Researcher: What is the starting design, and how does it sit?

The target is a SPOR domain-containing protein from Rhodobacterales, possibly just one domain of it: MQDVDPDTIPAGTRLVQLGAYDSPDVAKQEWDRLAARFGDYLAGKSRVIQLAESGGRNFYRLRAMGFADINDSRRFCSALVAERAECIPVSAK

The starting nanobody, numbered sequentially along its chain, is: QVQLQESGGGLVQAGGSLRLSCAGSGRFSDSFSIAWFRQAPGKEREFVSSIRIWSGTAVYRDSVKGRFTIARDNAANAVYLQMNSLKPEDTAVYYCAAEDAEDDEYYWGQGTQVTVSS

The predicted pose of the binder on its target:
């Protein structure tokens, strides 16, 4: 598993968002849980943990990188949502 | 930046129905969730329902489950809240809000008044 620094990701890169958490440690724990559950889908994807702020609160977005295009990220998210996991196709800013 | 416009509010008797609409100034992309909140006079704004644009997955406040239905209409670039079996307790200003997972900001509409008379 490779961590990617969100500041290095070119704008427009197709990602998926797997959740948002109060700390990076919780985000990492959730990645591990998802990897155990969805190993085939997460194999070869890079973990991206991105600090964000909304309403004066900091939080950490858990994202995955490694999608060729929007159809690829949508197929990935469709598989997770079908098994009742959170997934949102997003683009890097 | 997306601007949101609510419509469909009004006065209705208890047991009646209304359909609220939330239209966006730009197309709602896959990363959006659209939510309805409401605020009665002297009360805090409270969540009513939301929908994920890309998947259609909906969430409801417990007190409206079975009575309210949220749906998206991509052709009209709108989200609807169908409100059935209305009660006086549903009286409030209803706000449409948008969250974009690619953005750190929420976008809010102007609000539409719903009044349910006994």
């Amino acid at each position: 598993m490779q961590d990617v620094d969100p500041d290095t990701i070119p704008a427009g890169t197709r990602l998926v968002q797997l959740g948002a958490y109060d700390s990076p440690d919780v985000a990492k724990q959730e990645w591990d849980r998802l990897a155990a559950r969805f190993g085939d889908y997460l194999a070869g994807k890079s973990r991206v943990i991105q600090l964000a702020e909304s309403g004066g609160r900091n939080f950490y977005r858990l994202r995955a990188m490694g999608f060729a295009d929007i159809n690829d990220s949508r197929r990935f998210c469709s598989a997770l949502v079908a098994e009742r996991a959170e997934c949102i196709p997003v683009s890097a800013k | 930046q997306v601007q949101l416009q609510e419509s469909g509010g009004g006065l209705v008797q208890a047991g009646g129905s209304l359909r609220l609409s939330c239209a966006g100034s730009g197309r709602f992309s896959d990363s959006f969730s659209i939510a309805w909140f409401r605020q009665a006079p002297g009360k805090e704004r409270e969540f009513v329902s939301s929908i994920r644009i890309w998947s259609g997955t909906a969430v409801y406040r417990d007190s409206v489950k079975g009575r309210f239905t949220i749906a998206r209409d991509n052709a009209a670039n709108a989200v609807y809240l169908q409100m059935n079996s209305l009660k006086p307790e549903d009286t409030a200003v209803y706000y449409c809000a948008a969250e974009d997972a690619e953005d750190d900001e929420y976008y809010w509409g102007q609000g539409t008044q719903v009044t349910v008379s006994s």

Modeller: All structures and effects here come from computational prediction, not measurement. In CDR1, D30 forms a salt bridge with the target's helical R74. In CDR2, W54 lies against target C77, S78, V81, I88 and P89, and R52 touches I88. In CDR3, A101 and E102 meet the target's strands and terminal K93, while D104 pairs with its R61.

Researcher: Judge the I53W variant: does binding drop?

Modeller: No, predicted binding holds steady. Neither side chain at this CDR2 position makes lasting target contact, which may explain the tolerance. The reference, our best design so far, stays.

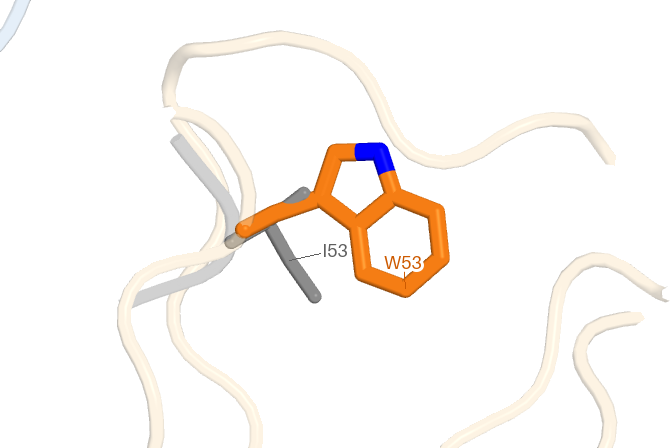
I53W, with no target residue near enough to draw; close-ups show old side chains gray, new ones orange and target residues blue. The close-ups each come from a single predicted structure, whose polar contacts are dashed; the description keeps to bonds found in a majority of the models.

Researcher: Does Y106K bring stronger binding than the reference?

Modeller: Yes, stronger binding is predicted, making this the new reference. The contacts don't explain it: neither residue at this CDR3 position steadily touches the target, and binder A101 loses a backbone hydrogen bond to target R61.

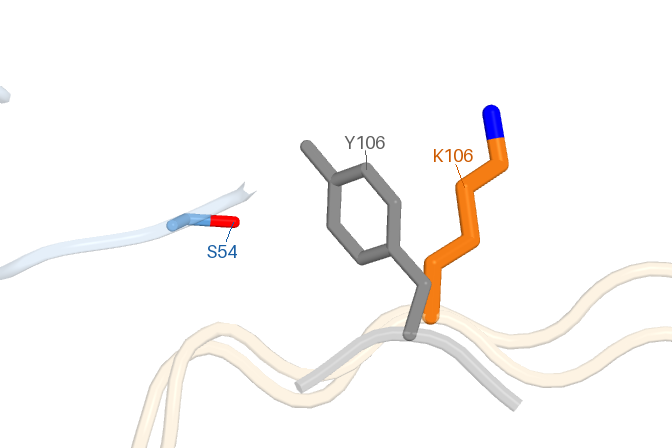
Y106K, with target S54.

Researcher: Does T57R+D104N bind less or more avidly?

Modeller: Less avidly, as modelled. Binder position 57, in CDR2, only grazes target V81 either way. D104 has a salt bridge to target R61, a backbone hydrogen bond to S54 and packing against F59, whereas N104 just brushes A20 and F59. That loss may matter, but neither substitution is isolated.

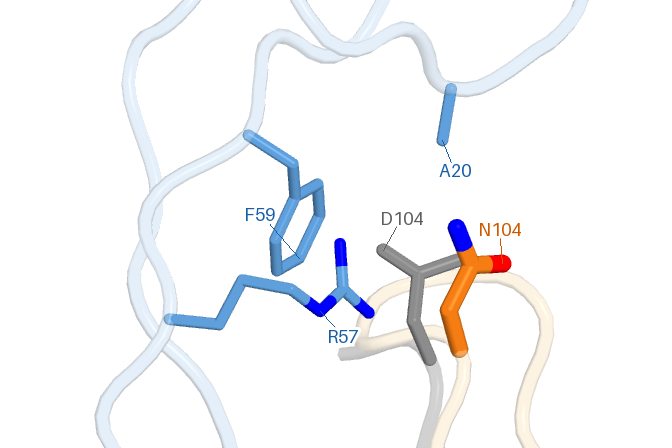
D104N, with the old binder laid onto the new pose, near target A20, R57 and F59.

Researcher: After W54F, how well does it bind?

Modeller: Probably about as well as before, so tryptophan stays. The smaller ring keeps target C77 and P89 and gains R74, but loses other packing and the hydrogen bond to C87's backbone. Binder S55 now meets V81, perhaps compensating.

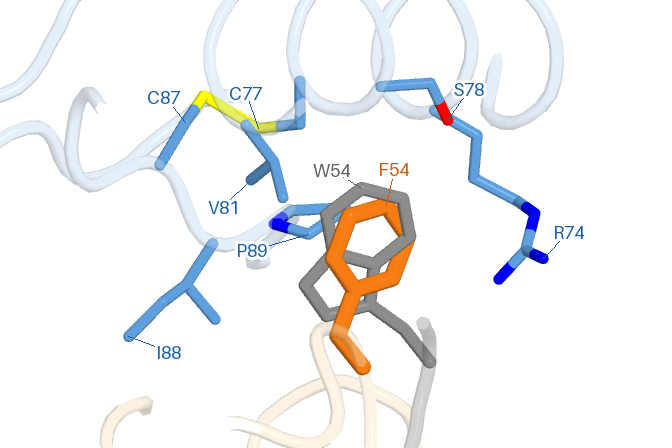
W54F, among target R74, C77, S78, V81, C87, I88 and P89.

Researcher: Judge D30N: does binding drop?

Modeller: Yes, it drops sharply in the prediction, leaving no reliable pose. Asparagine keeps aspartate's size without its charge, suggesting that the salt bridge to target R74 is an anchor.

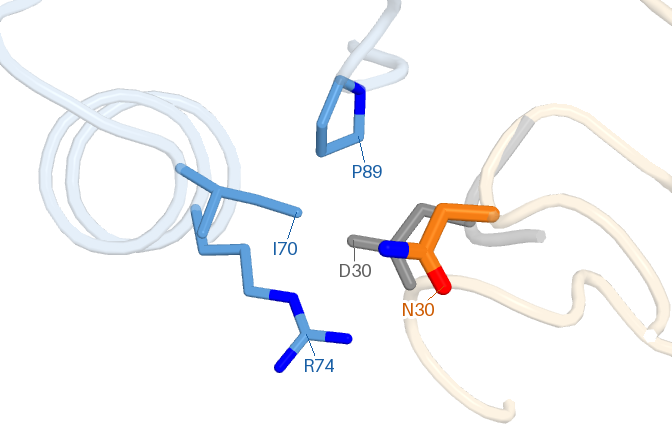
D30N, laid onto the earlier pose, with target I70, R74 and P89.

Researcher: Does S31K+A101V strengthen binding?

Modeller: No, predicted binding weakens greatly, and the binder cannot be placed with confidence. In the reference, CDR1's S31 skims target I88, P89 and V90, while A101 rests on I88 and hydrogen-bonds to R63 through its backbone. Either a long lysine or a branched valine might disturb that fit.

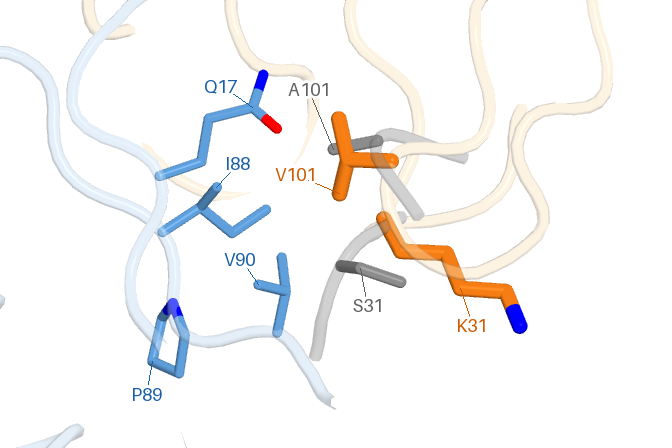
S31K+A101V, with target Q17, I88, P89 and V90.

Researcher: Is D30G a less or more avid binder?

Modeller: Far less avid, by prediction, with no dependable pose. Glycine, like asparagine, offers target R74 no negative charge.

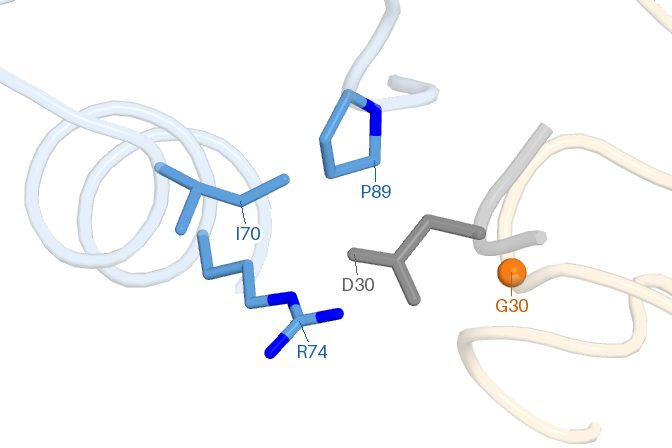
D30G, with target I70, R74 and P89.

Researcher: How well does it bind after E102M+D104G?

Modeller: Probably far less well, and its placement is uncertain. The reference's E102 lies against target V90 and S91 and hydrogen-bonds to S91's backbone, while D104 pairs with R61. Methionine and glycine remove both acids from a basic surface, though their separate effects are unknown.

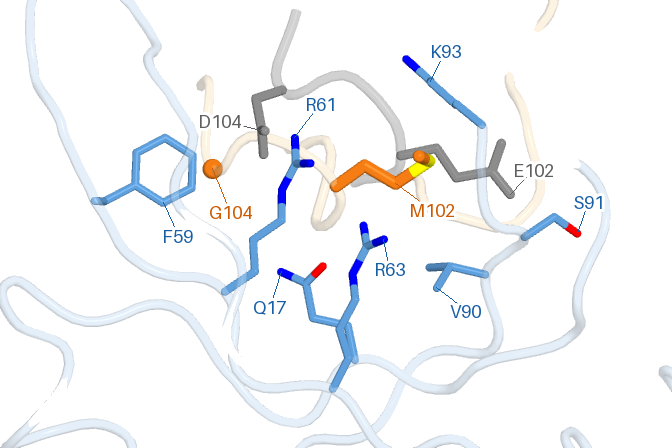
E102M+D104G, with target Q17, F59, R61, R63, V90, S91 and K93.

Researcher: Judge D30E: does binding fall?

Modeller: Yes, computed binding falls, though less than with asparagine or glycine. The salt bridge to target R74 survives, so I infer that charge matters most and aspartate's shorter reach fits better.

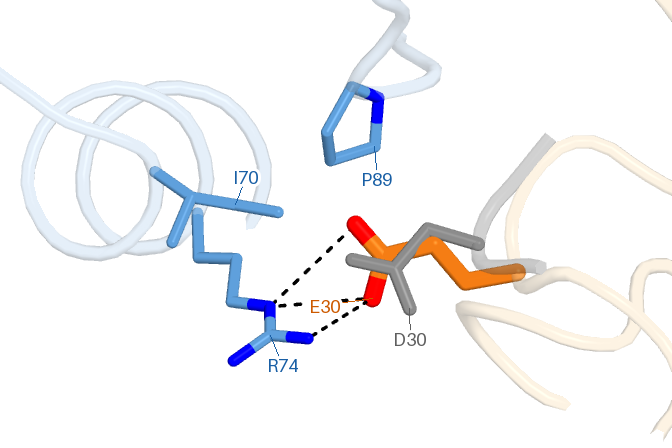
D30E, with target I70, R74 and P89.

Researcher: Does R52Y+W54T give stronger binding?

Modeller: No, much weaker binding is expected, without a trustworthy pose. Threonine is probably too small to replace W54 across the target's helix and P89, but tyrosine could also fit poorly where R52 meets target I88.

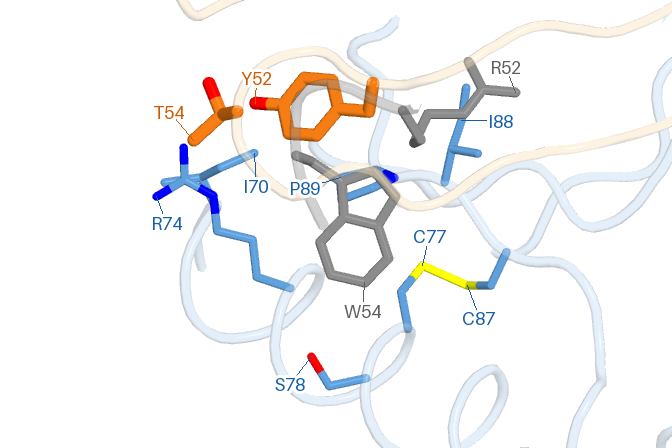
R52Y+W54T, with target R74, C77, S78, C87, I88 and P89.

Researcher: Does W54F+A101K bind less or more avidly?

Modeller: More avidly, as modelled, and both substitutions enter the reference. F54 covers target R74, C77, S78, V81 and P89, and binder S55 meets V81. K101 keeps alanine's contact with I88, while the backbone hydrogen bond to target R63 shifts to E102. Since W54F alone is neutral, the gain seems to need lysine, by itself or with phenylalanine.

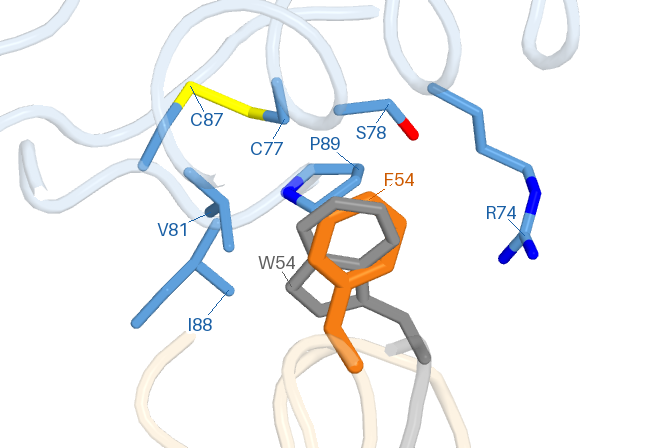
W54F, among target R74, C77, S78, V81, C87, I88 and P89.

Researcher: After T57R+D104N on this reference, how well does it bind?

Modeller: Probably much less well. T57 has no stable contact, while the new arginine reaches target V81 but approaches the like charge of R84. N104 gives up aspartate's hold on target R61 and F59, merely brushing A20. Repulsion and lost contacts could both contribute.

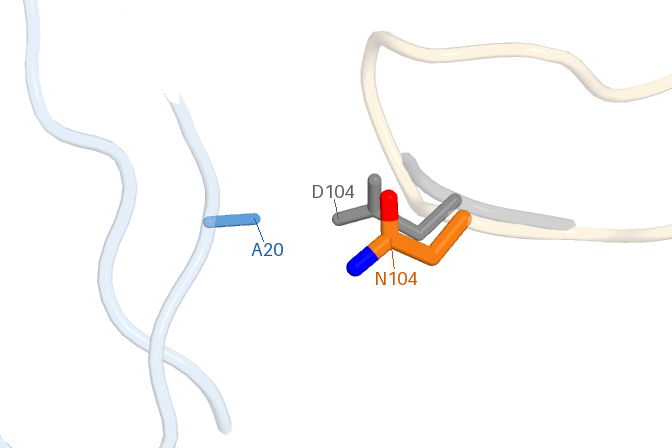
D104N, with the old binder laid onto the new pose, near target A20.

Researcher: Judge R52L+D104N: does binding drop?

Modeller: No, predicted binding climbs, and this becomes the reference. R52, by now salt-bridged to target E86, gives way to a leucine against hydrophobic I88. Here N104 packs against target S54 and F59 and replaces the R61 salt bridge with a hydrogen bond. Neither substitution can take sole credit, but an acid at 104 appears dispensable in this setting.

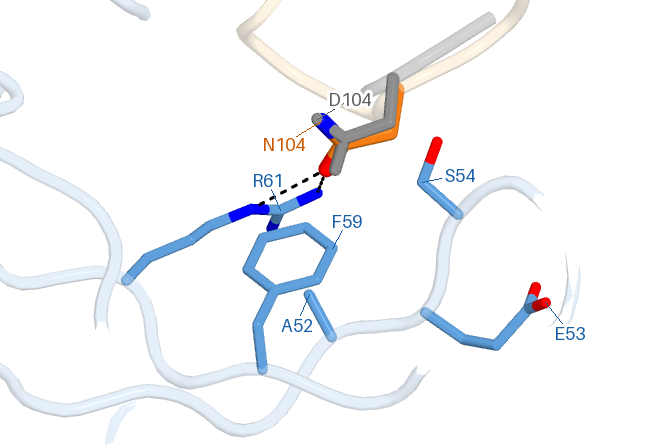
D104N, with target A52, E53, S54, F59 and R61.

Researcher: Does L52I+N104L bring stronger binding?

Modeller: No, modelled binding weakens. I52 still meets target I88. L104 keeps F59 but loses target S54, and its side chain cannot hydrogen-bond to R61. That is a plausible cause, although binder K101 and E102 also shift their contacts.

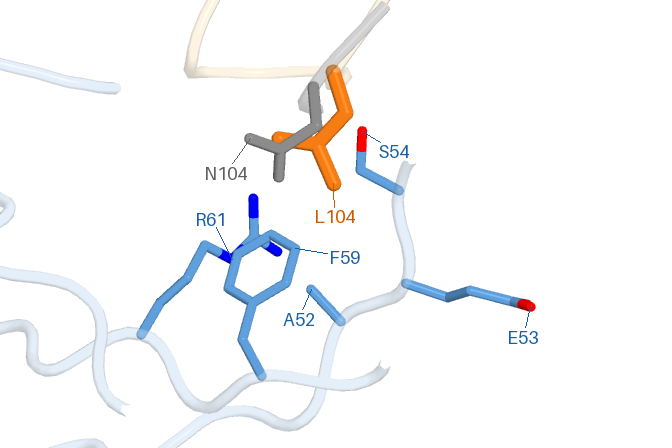
N104L, with target A52, E53, S54, F59 and R61.

Researcher: Is K101F+E102D less or more avid?

Modeller: Less avid, by prediction. F101 retains lysine's contacts with target I88 and R63. The shorter D102 keeps its packing and its bond to target S91, but loses the K93 salt bridge and backbone hydrogen bonds to R61 and R63. Reach may matter, though phenylalanine could share the blame.

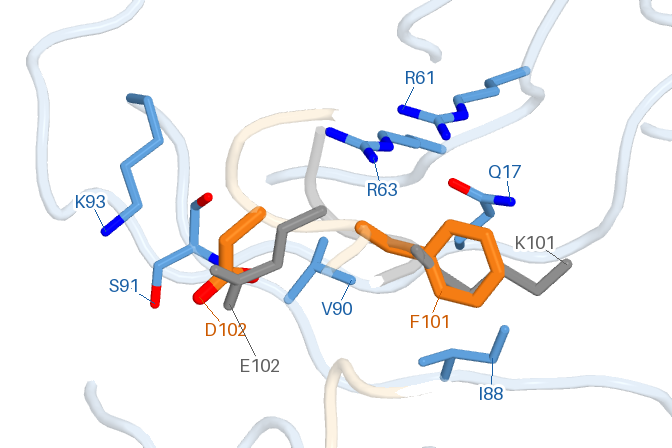
K101F+E102D, with target Q17, R61, R63, I88, V90, S91 and K93.

Researcher: After L52V, how well does it bind?

Modeller: Probably about as well, so leucine stays. Valine still touches target I88, although binder K101 no longer does. A smaller aliphatic side chain apparently suffices.

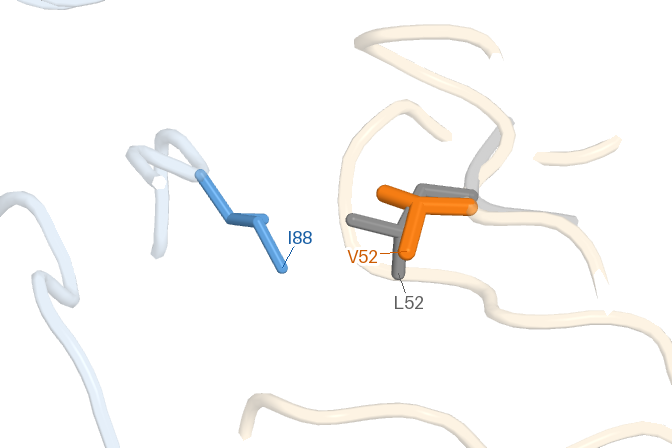
L52V, with target I88.

Researcher: Which design is best overall?

Modeller: The one carrying R52L+W54F+A101K+D104N+Y106K. It is predicted to bind far better than the start, with moderate confidence in its interface: QVQLQESGGGLVQAGGSLRLSCAGSGRFSDSFSIAWFRQAPGKEREFVSSILIFSGTAVYRDSVKGRFTIARDNAANAVYLQMNSLKPEDTAVYYCAAEDKEDNEKYWGQGTQVTVSS

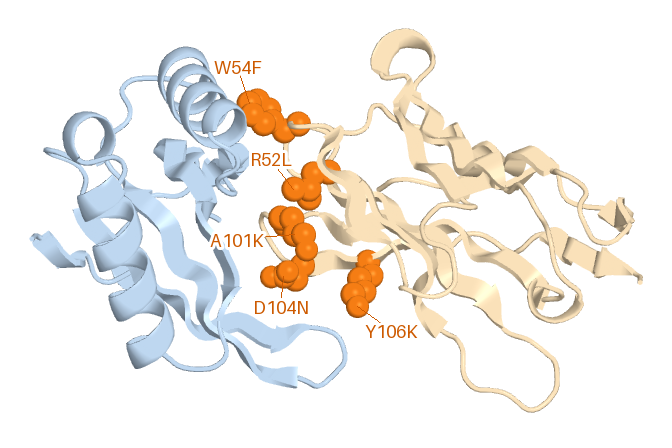
The final complex, with the target pale blue, the binder pale orange and the substituted side chains as orange spheres.

Researcher: What does this target want from a binder?

Modeller: The predictions favor aspartate at binder position 30 for target R74, an aromatic ring at 54 against the helix and P89, and leucine or valine at 52 against I88. In CDR3 they favor lysine at 101, glutamate at 102 reaching S91 and K93, and a polar partner for R61 at 104. Lysine at 106 helps for unclear reasons.

They argue against neutralizing or lengthening D30. With less certainty, because these come only in pairs, they also disfavor threonine at 54, arginine at 57, lysine at 31, valine or phenylalanine at 101, replacing E102, and leucine or glycine at 104.